The target was a DUF2383 domain-containing protein from Oscillospiraceae.

Target sequence: MLTEAELLQYIYQTTEMGRDGIQSVLPHAEDETFHQALEQQLTEYEKLYGATGKMLRERGQEPKGLNPMVKASSEMMSAMKTMADHSTSKIAEMMIQGNTMGMTKSLKHLHDYHGKDERVRDLANKLLKTEEANIQQMKKFL

Starting minibinder: DDDDDDDREGFEELLDLLNQFLRNLEDFIEDDDDDDDEKEFAKEFLKQIKELKDEVKRIIKRDGSRDSLLRLIAIIFDNLKNFFDFLFDRDPR

In silico complex, binder last:
């Protein structure tokens, strides 16, 4: 059973990973329309990241960032994938795969959360809708 | 000539990424506050990454081809994914 704080910490870490993932591929996004789509998605993750951090602090919790080695390995994996192939289609594929993993874990966490805090639940649902919308947007660049 | 320069730049970039990751990994292992299970897994991964780095150096010296670069990238990526999955699936709940 997941507490409000545990769900918020997950959302904080997942939005950090989403933000970092987009930042890692942005320098390789040469198509202007594709680059603008990624910037738009980056802004959405930054908003969720900030809102989640604020909600945690309002509840007396310190937001916990990603494990440094999770962050380092994710950054290296992204760099290696783009070194091999940094085409628009490949980056879109990478984004879809990352958002699918994030959406799957977000759903599992939300299903484990049985609390009554509607603000926390609404934030988790907003993350899910954002991840789904971002997948649909990236499909256009495959 | 231009293609050969791009391939060597790819190997050099890969070595730079490996070196930076190794520094981060060594710092993580030395942190007294980290989980013992994570440290043990990180120590084993450190050995694997050092061996892969040595293999990168041998291949760049011997042939430096793009096919060899892509093959090394795939091997290293698979090792990184296993490490990432171990750490990320450890829920701090």
């Amino acid at each position: 059973m997941l507490t409000e704080a545990e769900l918020l910490q997950y959302i904080y870490q997942t939005t950090e990973m989403g933000r970092d993932g987009i930042q890692s591929v942005l320098p390789h996004a040469e198509d202007e329309t594709f680059h603008q789509a990624l910037e738009q998605q980056l802004t959405e993750y930054e908003k969720l990241y900030g809102a989640t951090g604020k909600m945690l602090r309002e509840r007396g919790q310190e937001p916990k960032g990603l494990n440094p080695m999770v962050k380092a390995s994710s950054e290296m994996m992204s760099a290696m994938k783009t070194m091999a192939d940094h085409s628009t289609s490949k980056i879109a594929e990478m984004m879809i795969q990352g958002n699918t993993m994030g959406m799957t874990k977000s759903l599992k966490h939300l299903h484990d959360y049985h609390g009554k805090d509607e603000r926390v639940r609404d934030l988790a649902n907003k993350l899910l809708k954002t991840e789904e919308a971002n997948i649909q947007q990236m499909k256009k660049f495959l | 000539d231009d293609d050969d320069d791009d391939d060597r730049e790819g190997f050099e970039e890969l070595l730079d990424l490996l070196n930076q990751f190794l520094r981060n990994l060594e710092d993580f292992i030395e942190d007294d506050d980290d989980d013992d299970d994570e440290k043990e897994f990180a120590k084993e991964f450190l050995k694997q990454i050092k061996e892969l780095k040595d293999e990168v150096k041998r291949i760049i010296k011997r042939d430096g081809s793009r096919d060899s670069l892509l093959r090394l990238i795939a091997i290293i990526f698979d090792n990184l994914k296993n490490f990432f999955d171990f750490l990320f699936d450890r829920d701090p709940r």

Every structure here was predicted, and every statement about binding was inferred from those predictions, with nothing measured.

The first variant changed the binder's glutamate 38 to aspartate and leucine 70 to aspartate, and it was inferior to the starting design by the score. Position 38, in the second helix, only grazed the target's Asn67 with either side chain. In the third helix, Leu70 had rested against the target's Ala84, whereas aspartate found no stable partner, and the binder's Arg66 lost its hydrogen bond to the Ala84 backbone. A charge may have suited that nonpolar spot poorly, but either substitution could have contributed.

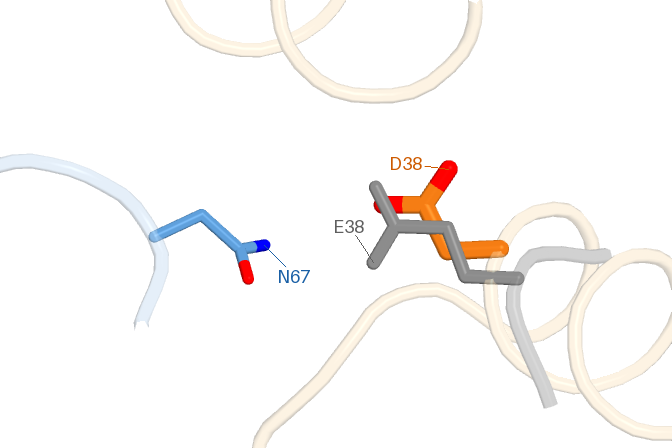
Glutamate 38 to aspartate near the target's Asn67, with the old side chain gray, the new one orange and target residues blue. Only one of the repeated predictions is pictured each time, with dashes for its possible hydrogen bonds; a bond that most other predictions lack is treated as absent in the text.

Again from the starting design, glutamate 38 went to arginine and aspartate 91 to leucine. Predicted binding was far weaker. Arg38 gave up the faint contact with the target's Asn67. Leu91, in the binder's tail, settled against that asparagine, where aspartate had only brushed the target's His109, and the binder's Phe88 lost touch with the target's Val70. The tail's shift or the reversed charge at position 38 may have been responsible.

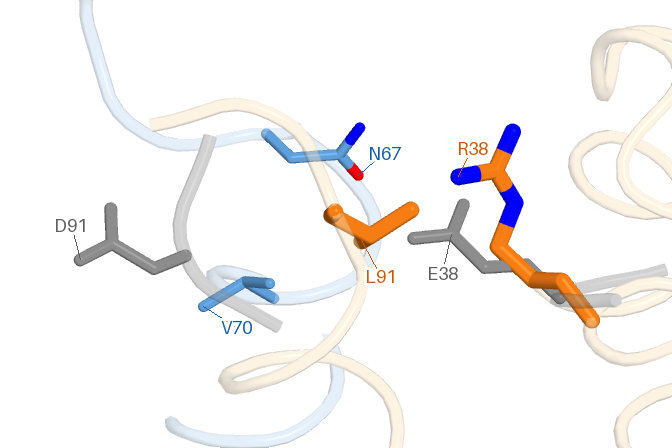
Aspartate 91 to leucine and glutamate 38 to arginine, with the target's Asn67 and Val70 and the old binder overlaid on the new pose.

Changing phenylalanine 88 to tryptophan gave a variant superior to the starting design by the score. Near the end of the third helix, phenylalanine had lain against the target's Met17, Leu66, Val70 and Lys105. Tryptophan kept those partners, reached the target's Tyr10, Gln13 and Thr14, and made a backbone hydrogen bond to Lys105. Its larger ring system probably filled this partly nonpolar site more completely. This became the best design so far.

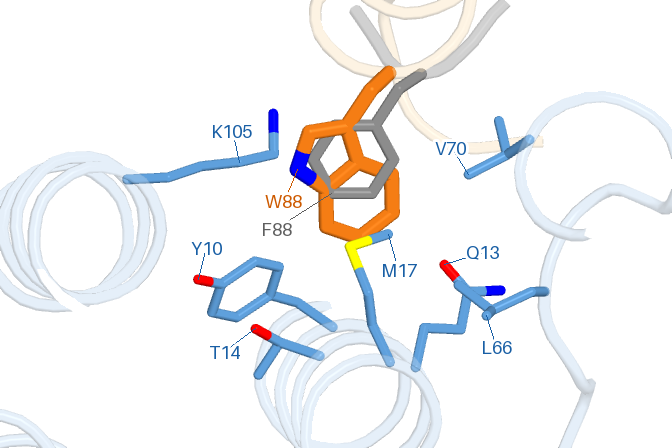
Phenylalanine 88 to tryptophan among the target's Tyr10, Gln13, Thr14, Met17, Leu66, Val70 and Lys105.

With Trp88 in place, phenylalanine 21 was changed to leucine, and predicted binding weakened. From the first helix, the ring had spanned the target's Met69, Ala72, Ser73 and Met76, while leucine reached only Met76. The binder's Leu17 and Leu18 also lost Met76, and its Leu14 lost the target's Met80, although its Phe84 picked up Ser73. The broad ring seemed to help seat the whole helix, and it stayed.

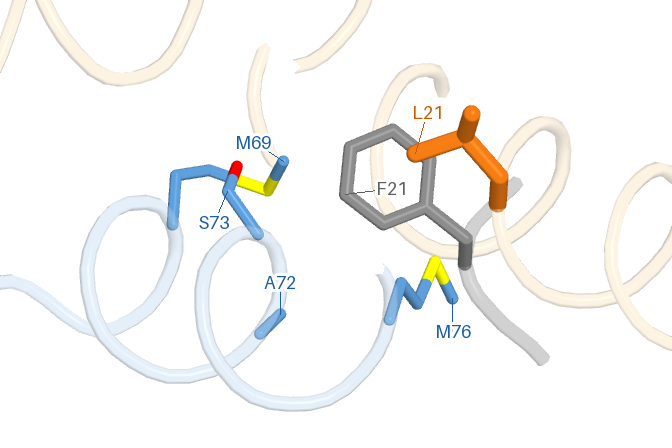
Phenylalanine 21 to leucine opposite the target's Met69, Ala72, Ser73 and Met76.

The next variant combined phenylalanine 77 to tyrosine with leucine 87 to phenylalanine, and its predicted binding was stronger than that of the best design so far. Both positions lay in the third helix. Tyr77 kept the old ring's contacts with the target's Met77 and Lys81. Phe87 lay against the target's Asn67 and Met69, where leucine had met Met69 and Val70. Elsewhere, the binder's Phe83 gained the target's Ser73, its Trp88 traded Tyr10 for Met101, and its Phe21 and Leu25 lost Met69.

Aromatic rings often fit well against flexible, sulfur-bearing methionines, which may have helped, but neither substitution was tested alone. Both were carried forward with Trp88 as the new best design so far.

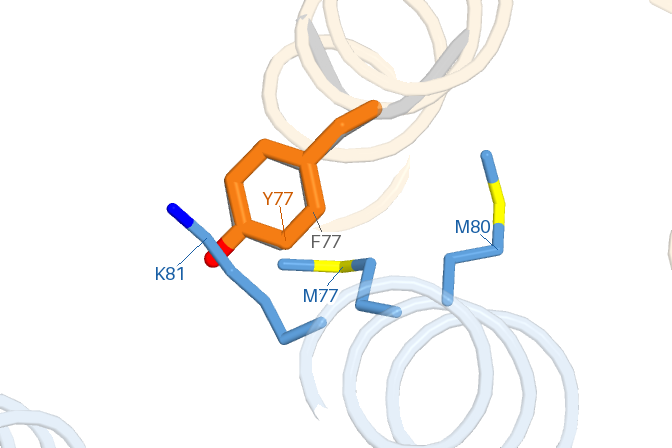
Phenylalanine 77 to tyrosine beside the target's Met77, Met80 and Lys81.

Phenylalanine 28 to tyrosine, together with aspartate 91 to glutamine, left the score about level. Either ring at position 28, in the first helix, rested on the target's Met69. Asp91 had by now been touching and hydrogen bonding to the target's Tyr10. Glutamine instead bonded to the target's Gln13 and the Asn67 backbone, leaned on Leu66 and Asn67, and made a backbone hydrogen bond to Lys105. The additional bonds brought no net gain, perhaps because exposed polar groups are served about as well by water. Neither substitution was kept.

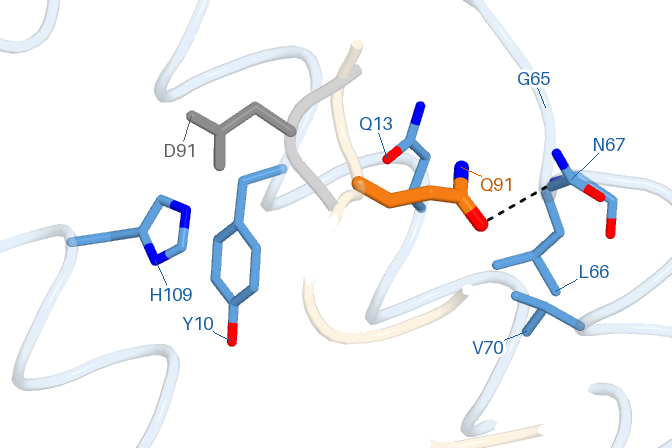
Aspartate 91 to glutamine near the target's Tyr10, Gln13, Leu66 and Asn67.

Pairing leucine 17 to methionine with phenylalanine 21 to leucine made the variant inferior by the score. The binder's new methionine, in the first helix, kept the target's Met76 and Ala79 and added Met83. Leu21 again held only Met76, giving up the target's Ala72 and Ser73. Since that substitution had already been unfavorable alone, the missing ring was the likelier cause.

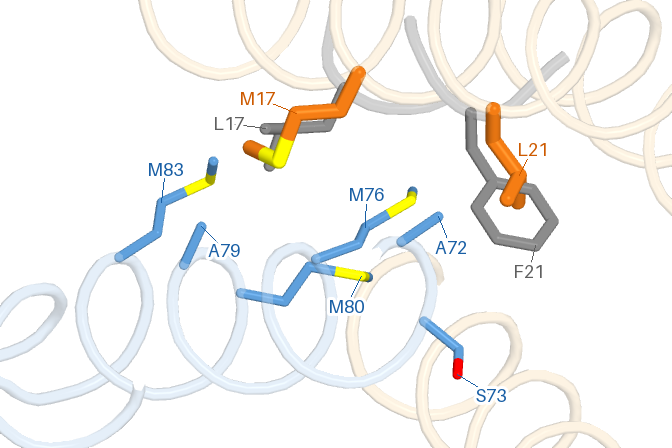
Leucine 17 to methionine and phenylalanine 21 to leucine along the target's Ala72, Ser73, Met76, Ala79, Met80 and Met83.

When glutamate 38 alone was changed to lysine, predicted binding was weaker. In the best design so far, Glu38 formed a hydrogen bond with the target's Asn67, whereas lysine made no lasting contact. The first helix's contacts also shifted, with Glu13 losing the target's Met83 and Asn24 losing Ala72. A carboxylate can accept a hydrogen bond from an asparagine amide and lysine cannot, which may explain the result. The earlier variants with arginine and the shorter aspartate were consistent with this, although each carried a second substitution.

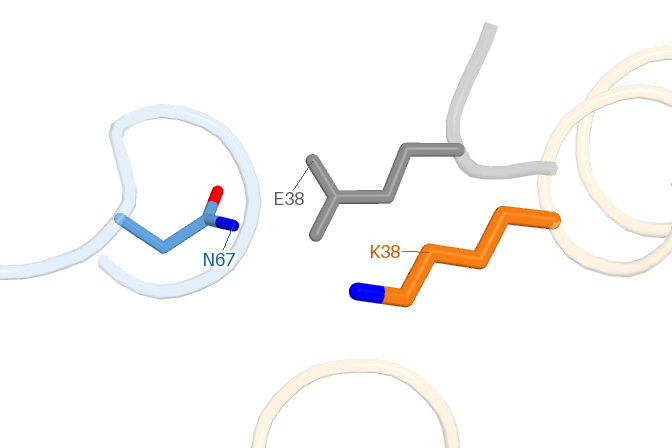
Glutamate 38 to lysine near the target's Asn67.

Leucine 70 to isoleucine and isoleucine 73 to tyrosine, made together in the third helix, left predicted binding essentially unchanged. Ile70 still touched the target's Ala84, and Tyr73 covered the same Met80, Met83 and Ala84 as isoleucine had. The binder's Arg66 lost its hydrogen bond to the Ala84 backbone, while its Tyr77 gained Met80. This end of the interface apparently had room for a ring without rewarding it, and the pair was set aside.

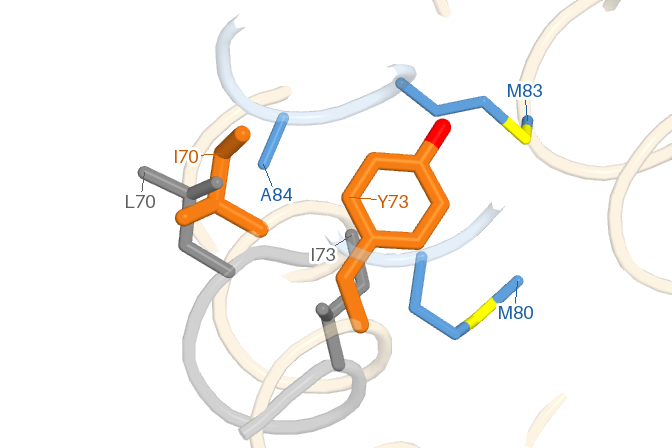
Isoleucine 73 to tyrosine and leucine 70 to isoleucine against the target's Met80, Met83 and Ala84.

A variant with aspartate 91 changed to tyrosine was on a par with the best design so far by the score. The tail residue exchanged its hydrogen bond to the target's Tyr10 for contact with Asn67 and a backbone hydrogen bond to Lys105. The binder's Trp88 gained the target's Tyr10 and Thr14 but lost Met101. As with glutamine, one arrangement of the tail seemed about as good as another, and aspartate remained.

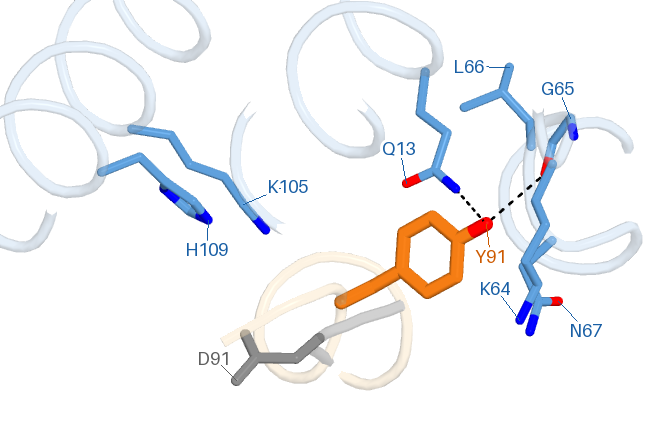
Aspartate 91 to tyrosine near the target's Leu66, Asn67, Lys105 and His109.

Isoleucine 73 to alanine made little difference to predicted binding. Isoleucine had covered the target's Met80, Met83 and Ala84, while alanine scarcely reached Met80. The binder's Arg66 and Leu70 both let go of Ala84, and its Tyr77 picked up Met80, perhaps compensating in part. With alanine and tyrosine both tolerated, position 73 appeared to matter less than its contacts suggested. The result also implied that losing Ala84 was not enough to explain the first variant. Isoleucine was retained.

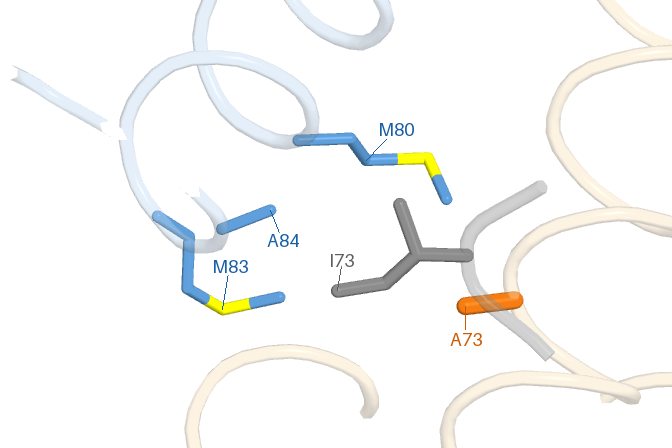
Isoleucine 73 to alanine facing the target's Met80, Met83 and Ala84.

For proline 92 to alanine, the score was about the same. Proline, in the tail, had lain against the target's Gln9, Tyr10 and Gln13. Alanine kept only Tyr10 but made a backbone hydrogen bond to the target's His109. The binder's Trp88 gained the target's Gln13 and Leu66, and both it and Phe84 lost Met101. These exchanges may have balanced out, and the substitution was not adopted.

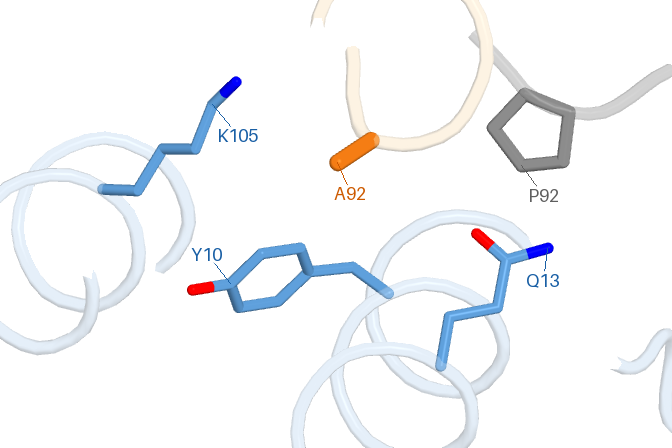
Proline 92 to alanine near the target's Tyr10, Gln13 and Lys105, with the old binder overlaid on the new pose.

Phenylalanine 21 to leucine was then combined with leucine 80 to tyrosine, and the variant was far inferior by the score. The prediction could not place the binder reliably, so no new contacts could be read. Previously, Phe21 had met the target's Ala72, Ser73 and Met76, and Leu80, in the middle of the third helix, had met Met76 and Met77. Leucine at position 21 had done less harm in earlier variants, so a bulky tyrosine with a polar tip may have crowded this central methionine patch. It was not tested alone, however.

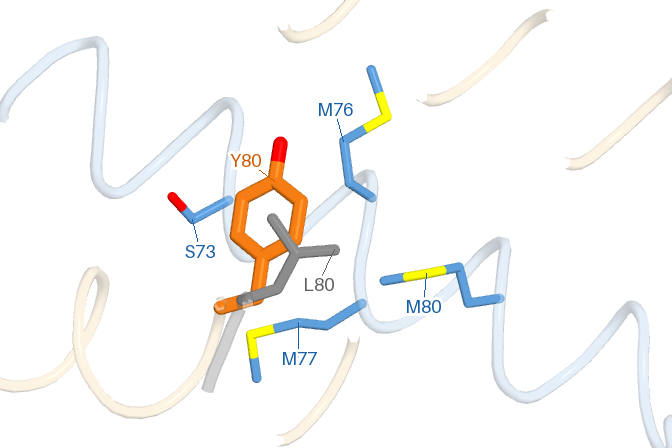
Leucine 80 to tyrosine with the target's Ser73, Met76, Met77 and Met80.

With phenylalanine 28 changed to leucine and proline 92 to alanine, predicted binding held roughly steady. Leu28 preserved the contact with the target's Met69 and added Pro68. Ala92 touched the target's Tyr10 and Lys105 and again made a backbone hydrogen bond to His109, leaving Gln9 and Gln13. Position 28 seemed to need no aromatic ring to cover its methionine, but the best design so far stood.

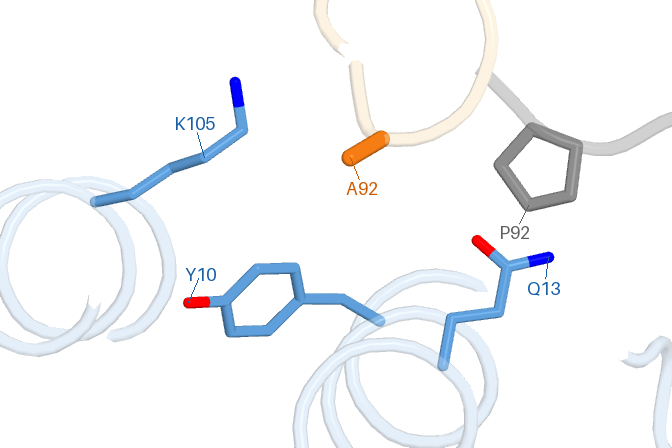
Proline 92 to alanine beside the target's Tyr10, Gln13 and Lys105, with the old binder superimposed on the new pose.

Leucine 14 to methionine produced neither a superior nor an inferior variant by the score. Both side chains reached from the first helix to the target's Met80, which the binder's Leu17 now touched as well. One nonpolar side chain of similar size apparently did the work of the other, and leucine stayed.

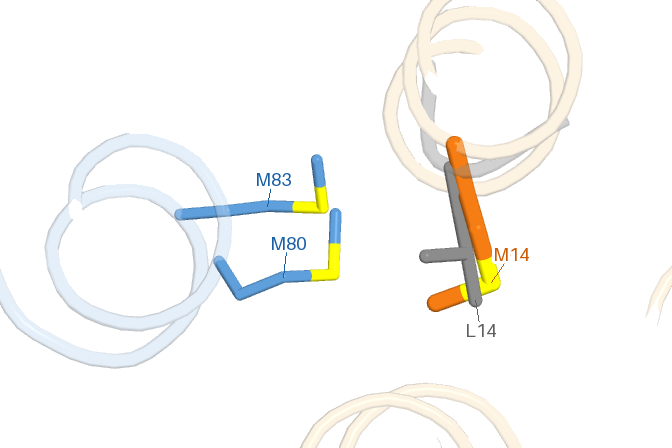
Leucine 14 to methionine near the target's Met80 and Met83.

Tried alone, leucine 17 to methionine left predicted binding much as it was. The longer side chain again added the target's Met83 to Met76 and Ala79, with no changes elsewhere. It was not kept, but it supported blaming the loss of the binder's Phe21 when the two substitutions had been paired.

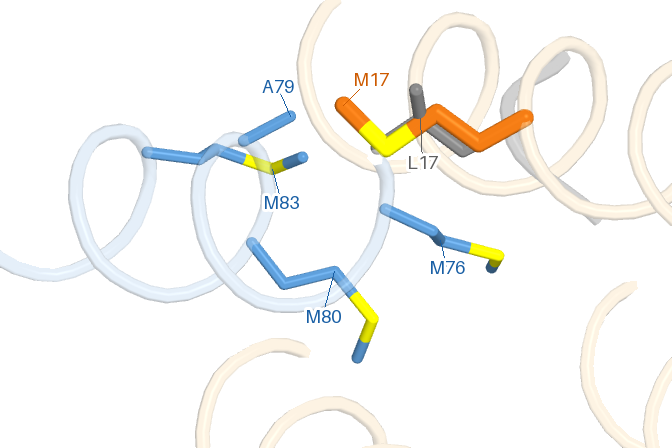
Leucine 17 to methionine among the target's Met76, Ala79, Met80 and Met83.

Changing proline 92 to glutamine and arginine 93 to lysine hardly moved the score. Gln92 stayed against the target's Tyr10 and hydrogen bonded to Gln13, while Lys93 lost the backbone hydrogen bond that arginine had made to the target's Lys64. The binder's Asp89 formed a salt bridge with the target's Lys105 as Trp88 lost its own backbone bond to that residue. The tail again seemed to swap contacts of similar worth, and neither substitution was retained.

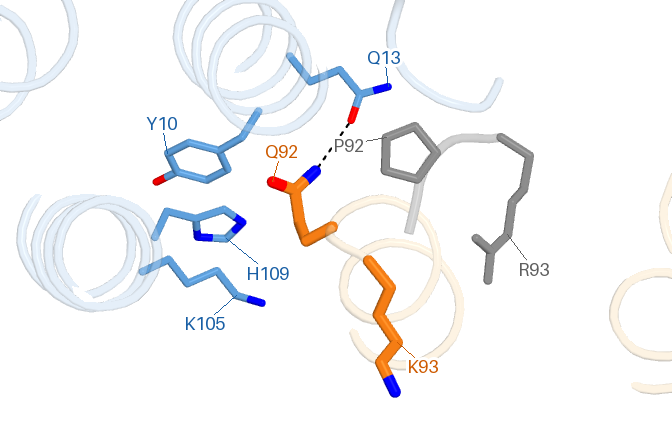
Proline 92 to glutamine and arginine 93 to lysine near the target's Tyr10, Gln13, Lys105 and His109, with the old binder overlaid on the new pose.

Glutamate 13 to alanine gave comparable predicted binding. Glutamate, in the first helix, had leaned on the target's Met83, which alanine only skimmed, and the binder's Trp88 lost the target's Met101. The glutamate had formed no salt bridge or hydrogen bond with the target, so it probably contributed little. The substitution was not carried forward.

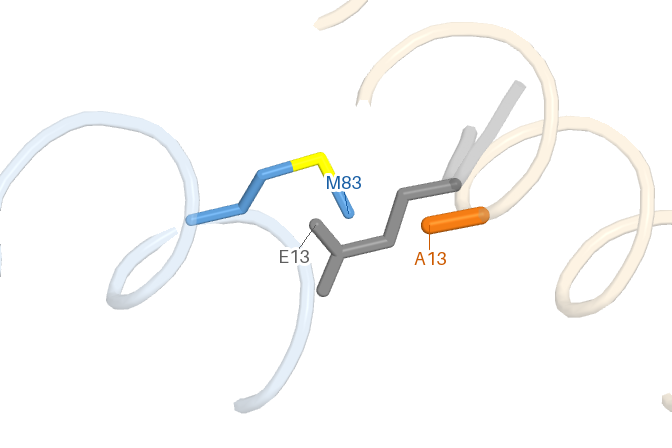
Glutamate 13 to alanine beside the target's Met83.

The best design overall therefore carried phenylalanine 77 to tyrosine, leucine 87 to phenylalanine and phenylalanine 88 to tryptophan. It was far superior to the starting design by the score, and its interface was predicted with confidence.

Final sequence: DDDDDDDREGFEELLDLLNQFLRNLEDFIEDDDDDDDEKEFAKEFLKQIKELKDEVKRIIKRDGSRDSLLRLIAIIYDNLKNFFDFFWDRDPR

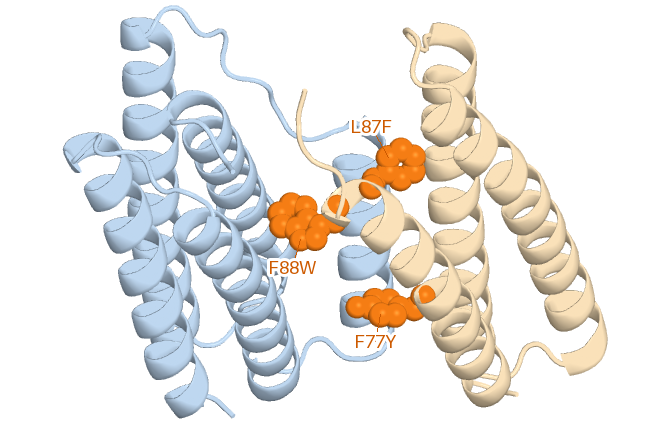
The final complex, with the target pale blue, the binder pale orange and the side chains that differ from the start as orange spheres.

For this target, the predictions favored large nonpolar side chains laid along a methionine-rich helical face. The clearest preferences were for tryptophan at binder position 88, against the target's Met17, Val70, Met101 and Lys105, and phenylalanine at position 21, across Ala72, Ser73 and Met76. Tyr77 and Phe87 were favored as a pair. The binder's Leu80 and Phe84 sat centrally around the target's Met77, although Phe84 was never varied. Among polar residues, the predictions favored the binder's Glu38, within hydrogen-bonding reach of the target's Asn67.

Binder positions 14, 17 and 28 accepted other largely nonpolar side chains, and positions 13 and 73 tolerated alanine. The tail accepted several substitutions without benefit, even when they added hydrogen bonds. The predictions argued against shrinking Phe21 to leucine or putting a positive charge at position 38. They also cast doubt on aspartate at 70, tyrosine at 80 and leucine at 91, though each appeared only alongside another suspect substitution.